Q: The target is a DUF427 domain-containing protein from leotiomyceta, possibly a single domain of it: MDQWFEEDVPVYGHPKDPYKRIDILHSTRNVKIGIDGVTLADSSAPLFLLETTLRTRYYVPPTSIRWEYLRRSDTRSLCPYKGMANYYHVEVNGKEYRDLVWYYTYPTSESAPIAGYMCFYNEKVDVWVDGEKEKR

The starting design is an 87-residue minibinder: SEEMEELVEKIMEEFEEATEAMIEETREALEEARENGADEDLIEFYAEMLRIFKRALRVYRRNRPRYRRHYRRHYPLFRRLYRRFHR

The two are predicted to dock like this:
Amino acid sequence: MDQWFEEDVPVYGHPKDPYKRIDILHSTRNVKIGIDGVTLADSSAPLFLLETTLRTRYYVPPTSIRWEYLRRSDTRSLCPYKGMANYYHVEVNGKEYRDLVWYYTYPTSESAPIAGYMCFYNEKVDVWVDGEKEKR
Amino acid sequence: SEEMEELVEKIMEEFEEATEAMIEETREALEEARENGADEDLIEFYAEMLRIFKRALRVYRRNRPRYRRHYRRHYPLFRRLYRRFHR
Repeated sequence: MDQWFEEDVPVYGHPKDPYKRIDILHSTRNVKIGIDGVTLADSSAPLFLLETTLRTRYYVPPTSIRWEYLRRSDTRSLCPYKGMANYYHVEVNGKEYRDLVWYYTYPTSESAPIAGYMCFYNEKVDVWVDGEKEKR
Repeated sequence: SEEMEELVEKIMEEFEEATEAMIEETREALEEARENGADEDLIEFYAEMLRIFKRALRVYRRNRPRYRRHYRRHYPLFRRLYRRFHR
């Protein structure tokens, strides 16, 4: 197994399931994220992430996020294939949606392209791709 | 094949260019936030993101041979996905 490097030091690896895949592509399609009629993000430079057996996830630039709706969260979670996720809460019209969006500070080398991009749970928000609304 | 190698290199160049754009875009957002006296939490958010993108670019460049191998190995899938997510 080839060794991954990060700033000239070895990066921690994890056992790879030969049937588990993570595929990441940049896209020029537009992704808009909303909840309760409020737009949370709107970007034409998203990343699409496909992970074996999981639904497609849309990672958007942090600069496309409506910061005023984000609230700091202390939640963190570990994905063996992507690394440590950090979270934000979302608050819209006095209603709080806890840990609705996450991002990876130091993703695994295999997932490096998603570093800093932010992802909402598709199943908990409204998502439009090129203006076509996706079913939750 | 020549078609495969062109697409694989294009995908990899797009990731690098996108990360470079994120560095520049985030640097501009940080500068604007500081000049306008924005919330300190927003300033720190952009400062953190800038550090993250700079590091991601270095990691990506360091590991280009592995990314190239990955896209080559799964080329038929990536060709299909690329067409789907680009117009």

Where do they meet?

A: The binder lays two helices across the target's strands, loops and short helices. Near the turn between its helices, binder Phe45, Met49 and Phe53 cover a largely hydrophobic target patch that includes Pro62, Trp67, Tyr103 and Met118. At the other end, binder Phe15, Phe78, Leu81 and Phe85 gather around target Leu25. All structures and effects on binding described here come from computation rather than experiment.

Q: Each trial is built on, and compared with, the best design so far, called the reference. What do A18Q, M22Q, M49F and F85L do?

A: Predicted affinity is higher, and this becomes the reference. Binder Phe49 keeps methionine's contacts with target Pro62, Tyr103 and Gly116 and also reaches Met118. Binder Leu85 gives up target Leu50 but adds a backbone hydrogen bond to Thr28. Binder Gln18 stays against target His26, while binder Gln22 loses target Tyr117. Better hydrophobic filling and a closer backbone fit may both help, though no change is isolated.

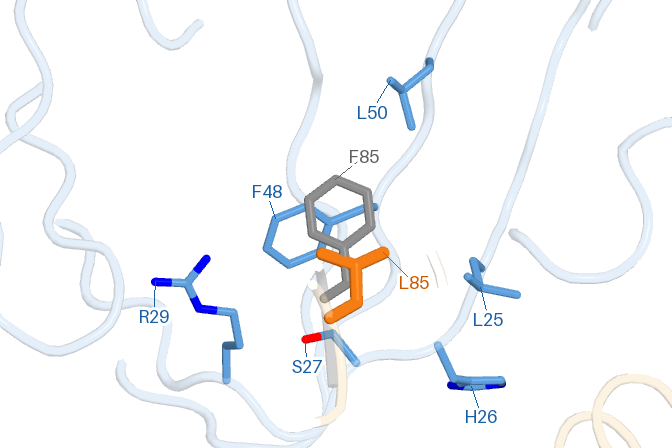
F85L is shown near target Leu25, Phe48 and Leu50, with the old side chain gray, the new one orange and target residues blue. Here and below, any dashes link polar atoms that lie close in one sampled model; only those that persist from model to model count as bonds in the text.

Q: What about F45L, L77M, Y82P and R87Y?

A: Predicted binding is weaker, so the reference stays. The pose shifts, and where binder Phe45 spans target Pro62, Trp67, Leu70, Tyr88 and Met118, leucine reaches only Trp67. Binder Met77 meets target Arg21, but R87Y removes a salt bridge to target Asp130. Proline at binder position 82 may also disturb the helix, so several causes are plausible.

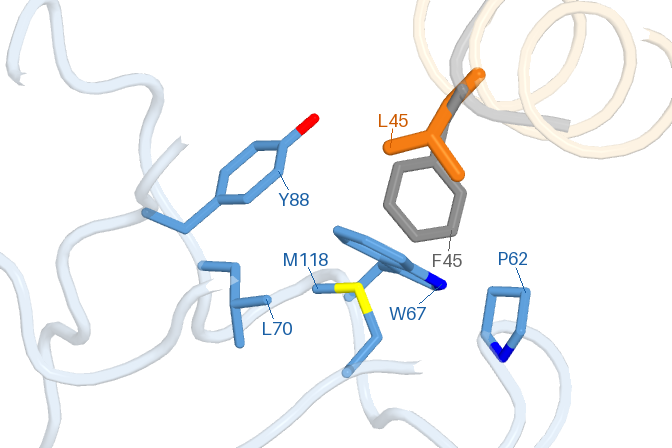
F45L is shown with target Pro62, Trp67, Leu70, Tyr88 and Met118.

Q: And F15M, F49Y, R55Y and V59F?

A: They bring a large predicted loss and are dropped. Binder Met15 keeps target Pro113 but loses Ile24, Leu25, His26 and Leu47. Binder Tyr55 lets go of target Tyr106, though binder Phe59 gains target Ser109 and Ala112. Binder Tyr49 has the same neighbors as phenylalanine. Burying its hydroxyl could be costly, but the contacts alone do not explain the size of the loss.

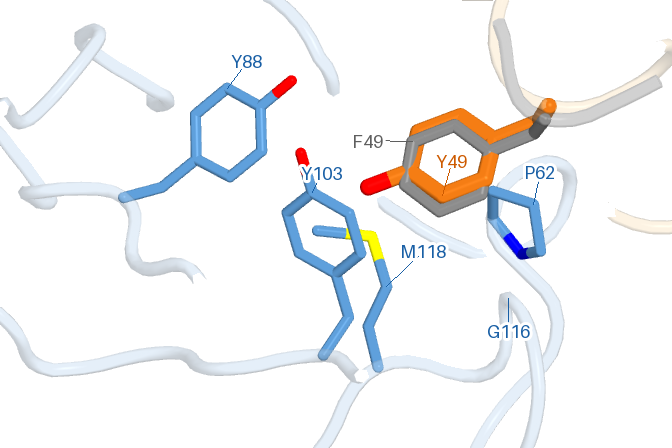
F49Y appears among target Pro62, Tyr103, Gly116 and Met118.

Q: How do E48Q, R55Y, R66L and F78M fare?

A: Predicted affinity is about the same, and a tie leaves the reference in place. Binder Gln48 preserves the hydrogen bond to target Tyr103, and binder Met78 still covers target Asp23 and Leu25. R66L removes a contact with target Trp4. Here binder Tyr55 retains target Tyr106, and the outcome suggests R55Y alone does not explain the previous loss.

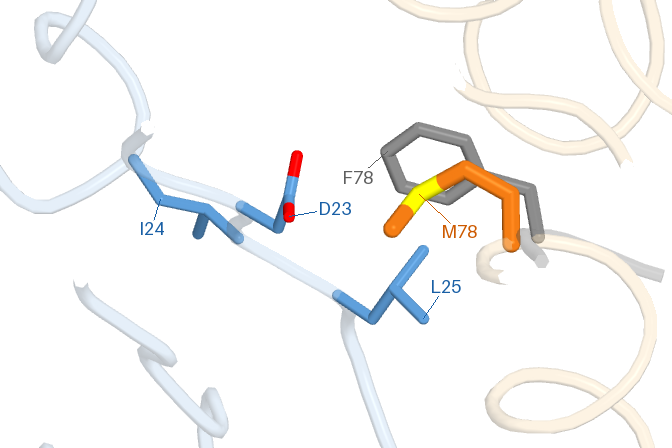
F78M is drawn beside target Asp23, Ile24 and Leu25.

Q: What happens with F15L, L42Q, E44D and L85V?

A: Predicted binding hardly changes. Binder Leu15 retains only target His26 and Pro113, while binder Gln42 still meets target Trp67 and binder Asp44 has no lasting partner. Binder Val85 stays against target Leu25, Ser27 and Phe48 but loses the Thr28 bond. New hydrogen bonds elsewhere, to target Ile24 and Arg29, may compensate.

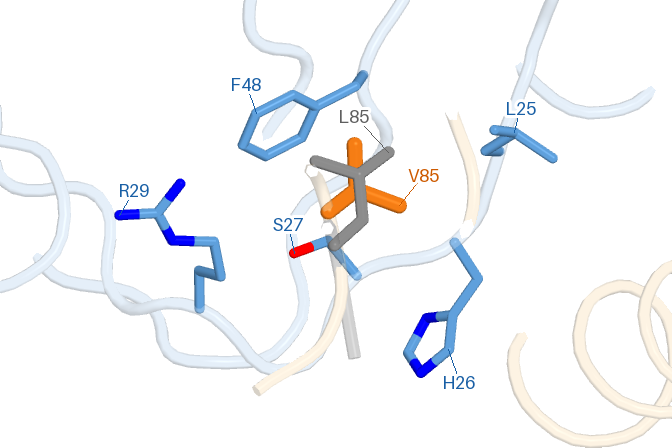
L85V is shown near target Leu25, Ser27 and Phe48.

Q: What of Q22M, D41E, L77Y and F78I?

A: There is no clear predicted gain or loss. Binder Met22 regains target Tyr117, and binder Glu41 remains beside target Trp67. Binder Tyr77 settles against target Arg21 and Asp23, while binder Ile78 largely withdraws from target Asp23 and Leu25. These effects may cancel, or each may be small.

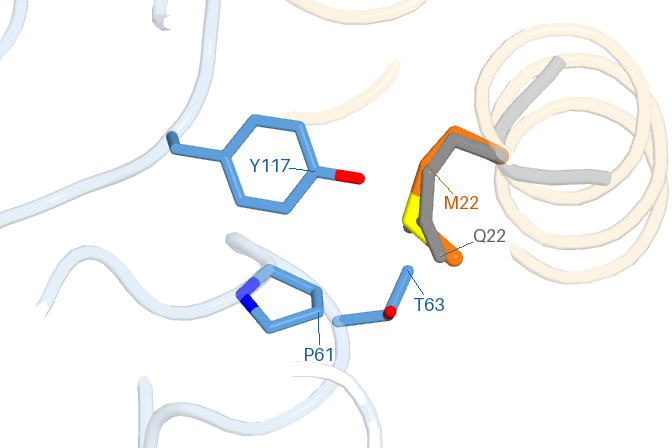
Q22M appears with target Pro61, Thr63 and Tyr117.

Q: How does the trial with E14Q, Q22M, F45L and R55N turn out?

A: This design is predicted to bind more weakly and is set aside. Binder Leu45 again reaches only target Trp67, which also loses binder Asp39 and Asp41. Binder Met22 adds target Tyr117, binder Asn55 keeps target Tyr106, and E14Q gives up just a marginal contact. The missing ring at binder position 45 is the likeliest cause, although it is not isolated.

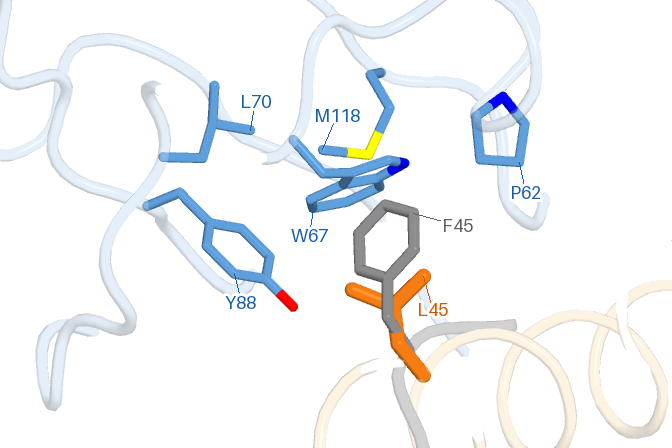
F45L is drawn against target Pro62, Trp67, Leu70, Tyr88 and Met118.

Q: And Q18S, E25Y and L85T?

A: Predicted affinity stays level. Binder Ser18 still touches target His26, and E25Y removes a hydrogen bond to target Thr63. Binder Thr85 keeps leucine's contacts, including the backbone bonds to target Ser27 and Thr28, so a smaller, more polar side chain seems acceptable there.

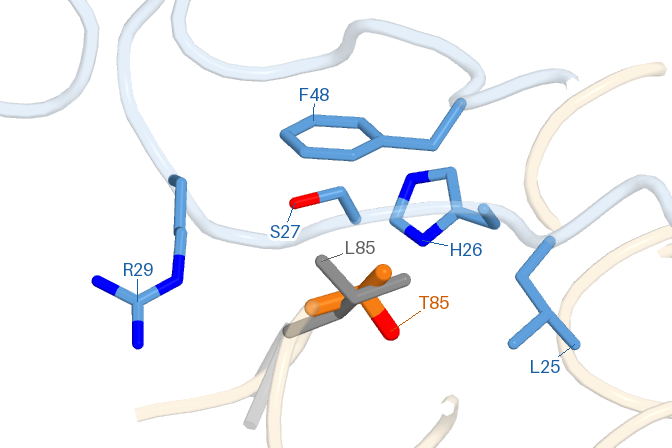
L85T is shown beside target Leu25, Ser27 and Phe48.

Q: What do F49Q, I52E and R55K do?

A: They are predicted to weaken binding greatly, and the reference stands. The binder adopts a different pose. Its Phe49 and Ile52 together cover target Pro62, Tyr103, Thr105, Ala115, Gly116 and Met118, whereas their replacements reach only Thr105. Binder Lys55 also loses target Tyr106. An amide and a carboxylate are costly to strip of water, which probably makes them poor partners for this patch.

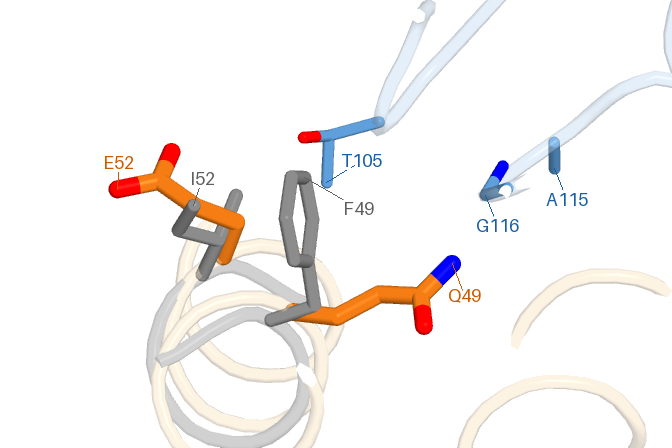
F49Q and I52E are shown near target Thr105, Ala115 and Gly116, with the old binder laid onto the new pose.

Q: What about F15Y, Y46F, R62K and H74A?

A: Predicted binding is essentially unchanged. Binder Tyr15 keeps only target Pro113, and binder Phe46 and Ala74 now merely graze target Thr63 and Arg21, respectively. New salt bridges, from binder Lys62 to target Asp8 and from binder Arg58 to target Glu7, may offset the reduced packing.

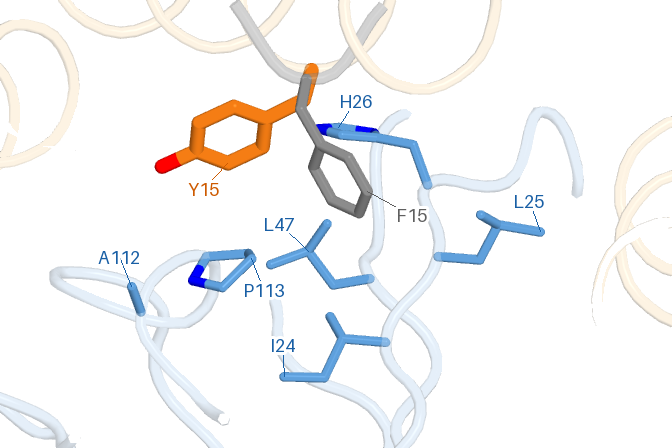
F15Y appears among target Ile24, Leu25, His26, Leu47 and Pro113.

Q: And E14R, F15Y, D41F and R55N?

A: The design is predicted to bind about as tightly as the reference. Binder Phe41 extends from target Trp67 to Leu70, Arg72 and Tyr88, but binder Phe45 loses target Trp67. Binder Arg14 gains target His26, while binder Tyr15 and Asn55 touch less than their predecessors. Added contact in one place need not improve the whole interface.

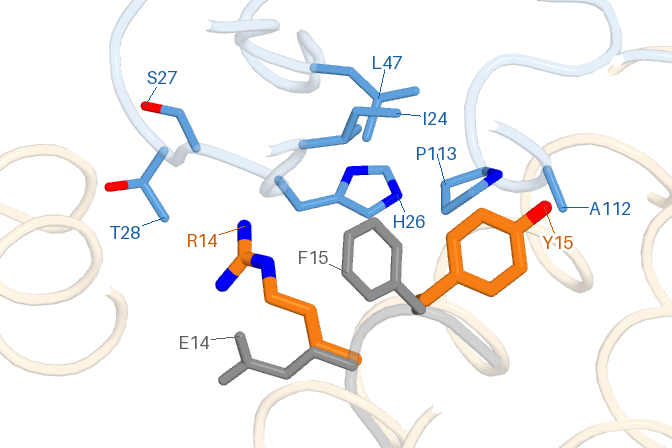
F15Y and E14R are drawn with target His26, Leu47 and Pro113.

Q: How do Q22W, L42W, R62Y and Y67N fare?

A: Predicted affinity is lower, so none is kept. Binder Trp22 adds target Ala45 and Tyr117, binder Trp42 still meets only target Trp67, and binder Tyr62 finds no lasting partner. Y67N removes a hydrogen bond to the target's Ser109 backbone and a contact with its Pro113. The bulky tryptophans or asparagine's poor fit to a helix might be responsible; the contacts do not settle it.

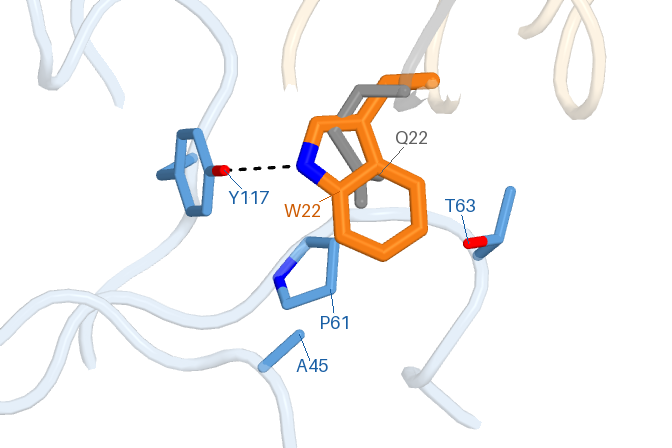
Q22W is shown with target Ala45, Pro61, Thr63 and Tyr117.

Q: What happens with A29N, Y67H and L77R?

A: Predicted binding is stronger, and all three changes enter the reference. Binder Arg77 forms a salt bridge with target Asp23, which leucine only brushes, and lies against target Arg21 despite their like charges. Binder His67 gives up tyrosine's contacts with target Ser109 and Pro113, so those appear dispensable, and binder Asn29 stays peripheral. The salt bridge is a tempting explanation, but this trial does not isolate it.

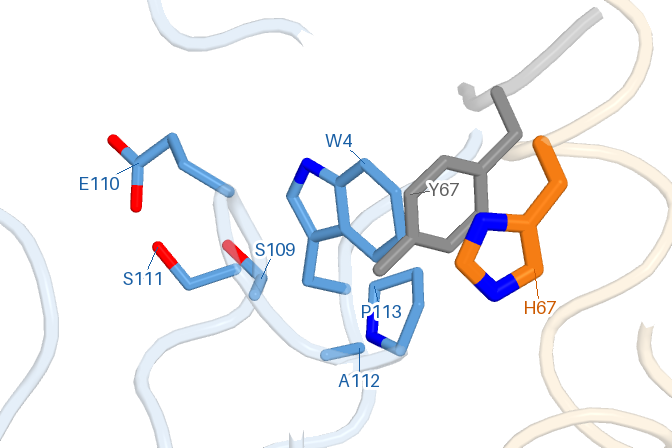
Y67H appears near target Trp4, Ser109, Ala112 and Pro113.

Q: What do Q22H, D41G, F45L and E48H do to that reference?

A: They leave predicted affinity about where it is. Binder Leu45 again retains only target Trp67, which binder Gly41 no longer touches. Binder His48 keeps the hydrogen bond to target Tyr103, and binder His22 exchanges one with target Thr63 for one with Tyr117. New contacts, including binder Phe49 against target Trp67, may compensate, so F45L does not always bring a predicted loss.

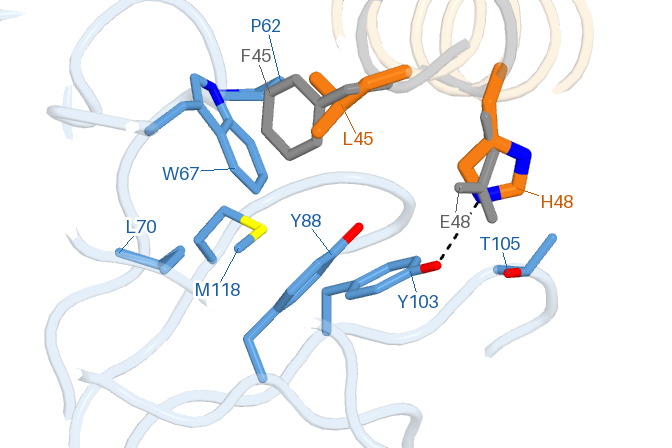
F45L and E48H are shown with target Pro62, Trp67, Tyr88 and Tyr103.

Q: And F49M, H67Y, R77L and L85F?

A: These returns to starting residues give a predicted loss and are discarded. Binder Met49 loses target Met118, and binder Leu77 loses the bridge to target Asp23. Binder Tyr67 regains target Ser109, and binder Phe85 adds target Leu50 while keeping the Thr28 bond. That bond therefore does not require leucine, and the result is consistent with a preference for phenylalanine at binder position 49.

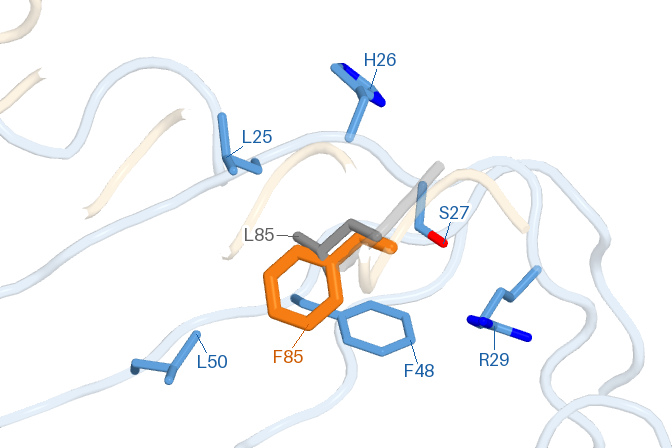
L85F is drawn beside target Leu25, Ser27, Phe48 and Leu50.

Q: What about E44D, R77A, F78Y and R87Y?

A: Predicted binding is much the same. Binder Tyr78 keeps target Asp23 and Leu25, but binder positions 44, 77 and 87 lose their salt bridges to target Arg72, Asp23 and Asp130, respectively. Those bridges may contribute little, or relief from like-charge repulsion may balance their removal. Either way, binder Arg77 cannot confidently take credit for the earlier predicted gain.

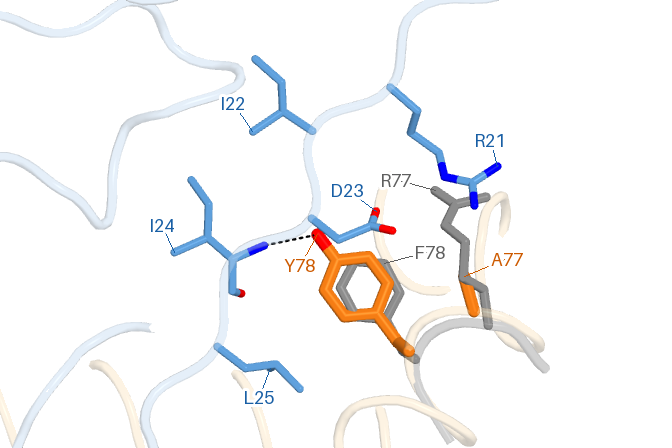
F78Y and R77A appear with target Arg21, Asp23 and Leu25.

Q: How do Q22S, E44Q, L81H and Y82I turn out?

A: They are predicted to weaken binding, and the reference holds. Binder His81 gains a hydrogen bond to target Asp23 but leaves Leu25. Binder Ile11 also loses that leucine, although binder Ile82 keeps it, and binder Leu85 loses target Ser27. Binder Ser22 trades target Pro61 and Thr63 for Tyr117, and E44Q breaks the bridge to target Arg72. Poorer hydrophobic cover around target Leu25 is a plausible cause.

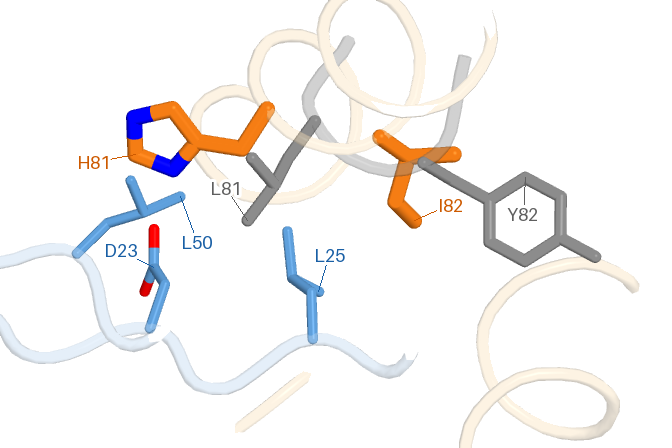
L81H and Y82I are shown near target Asp23, Leu25 and Leu50.

Q: And Q18I, E25Q, R77E and F78Y?

A: Predicted affinity shows no clear change, so these are not carried forward. Binder Glu77 bridges to target Arg21 instead of Asp23, suggesting that either charge can find a partner. Binder Tyr78 adds hydrogen bonds to target Asp23 and the Ile24 backbone, while binder Phe15 loses some packing. Binder Ile18 keeps target His26, and binder Gln25 touches target Thr63 without the hydrogen bond.

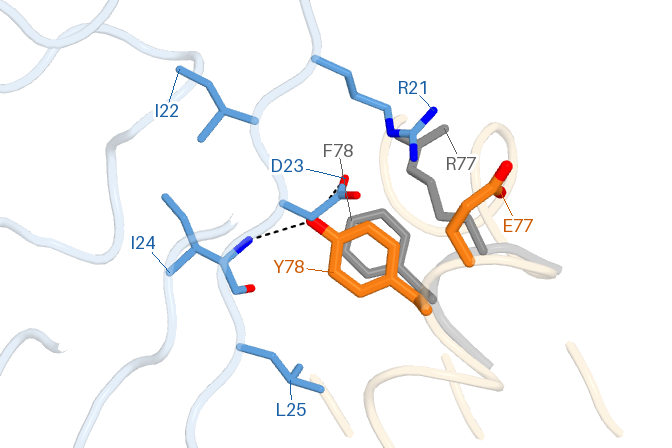
F78Y and R77E are drawn with target Arg21, Asp23, Ile24 and Leu25.

Q: Which design is best overall?

A: The one carrying A18Q, M22Q, A29N, M49F, Y67H, L77R and F85L, which has a confidently modelled interface and is predicted to bind more tightly than the start: SEEMEELVEKIMEEFEEQTEAQIEETRENLEEARENGADEDLIEFYAEFLRIFKRALRVYRRNRPRHRRHYRRHYPRFRRLYRRLHR

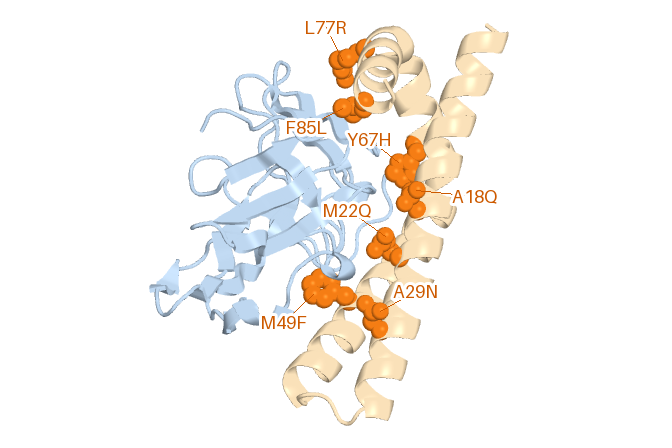
The whole final complex is shown with the target pale blue, the binder pale orange and side chains that differ from the start as orange spheres.

Q: What does this target want from a binder?

A: The predictions favor hydrophobic cover of two patches, though grouped changes make each preference an inference. Around target Pro62, Trp67, Tyr103 and Gly116, they favor binder Phe49 and Ile52, usually with Phe45, alongside the unvaried Phe53. Around target Leu25, they favor a nonpolar residue such as binder Leu81, supported by binder Ile11, Phe15 and Phe78, the last two tolerating some substitution. Binder position 85 accepts leucine, valine or threonine, each with its backbone bonded to target Ser27.

Peripheral salt bridges look negotiable, with arginine, alanine and glutamate all tolerated at binder position 77. The predictions argue against proline within the helix and against uncovering target Leu25, and most strongly against polar or charged groups at binder positions 49 and 52.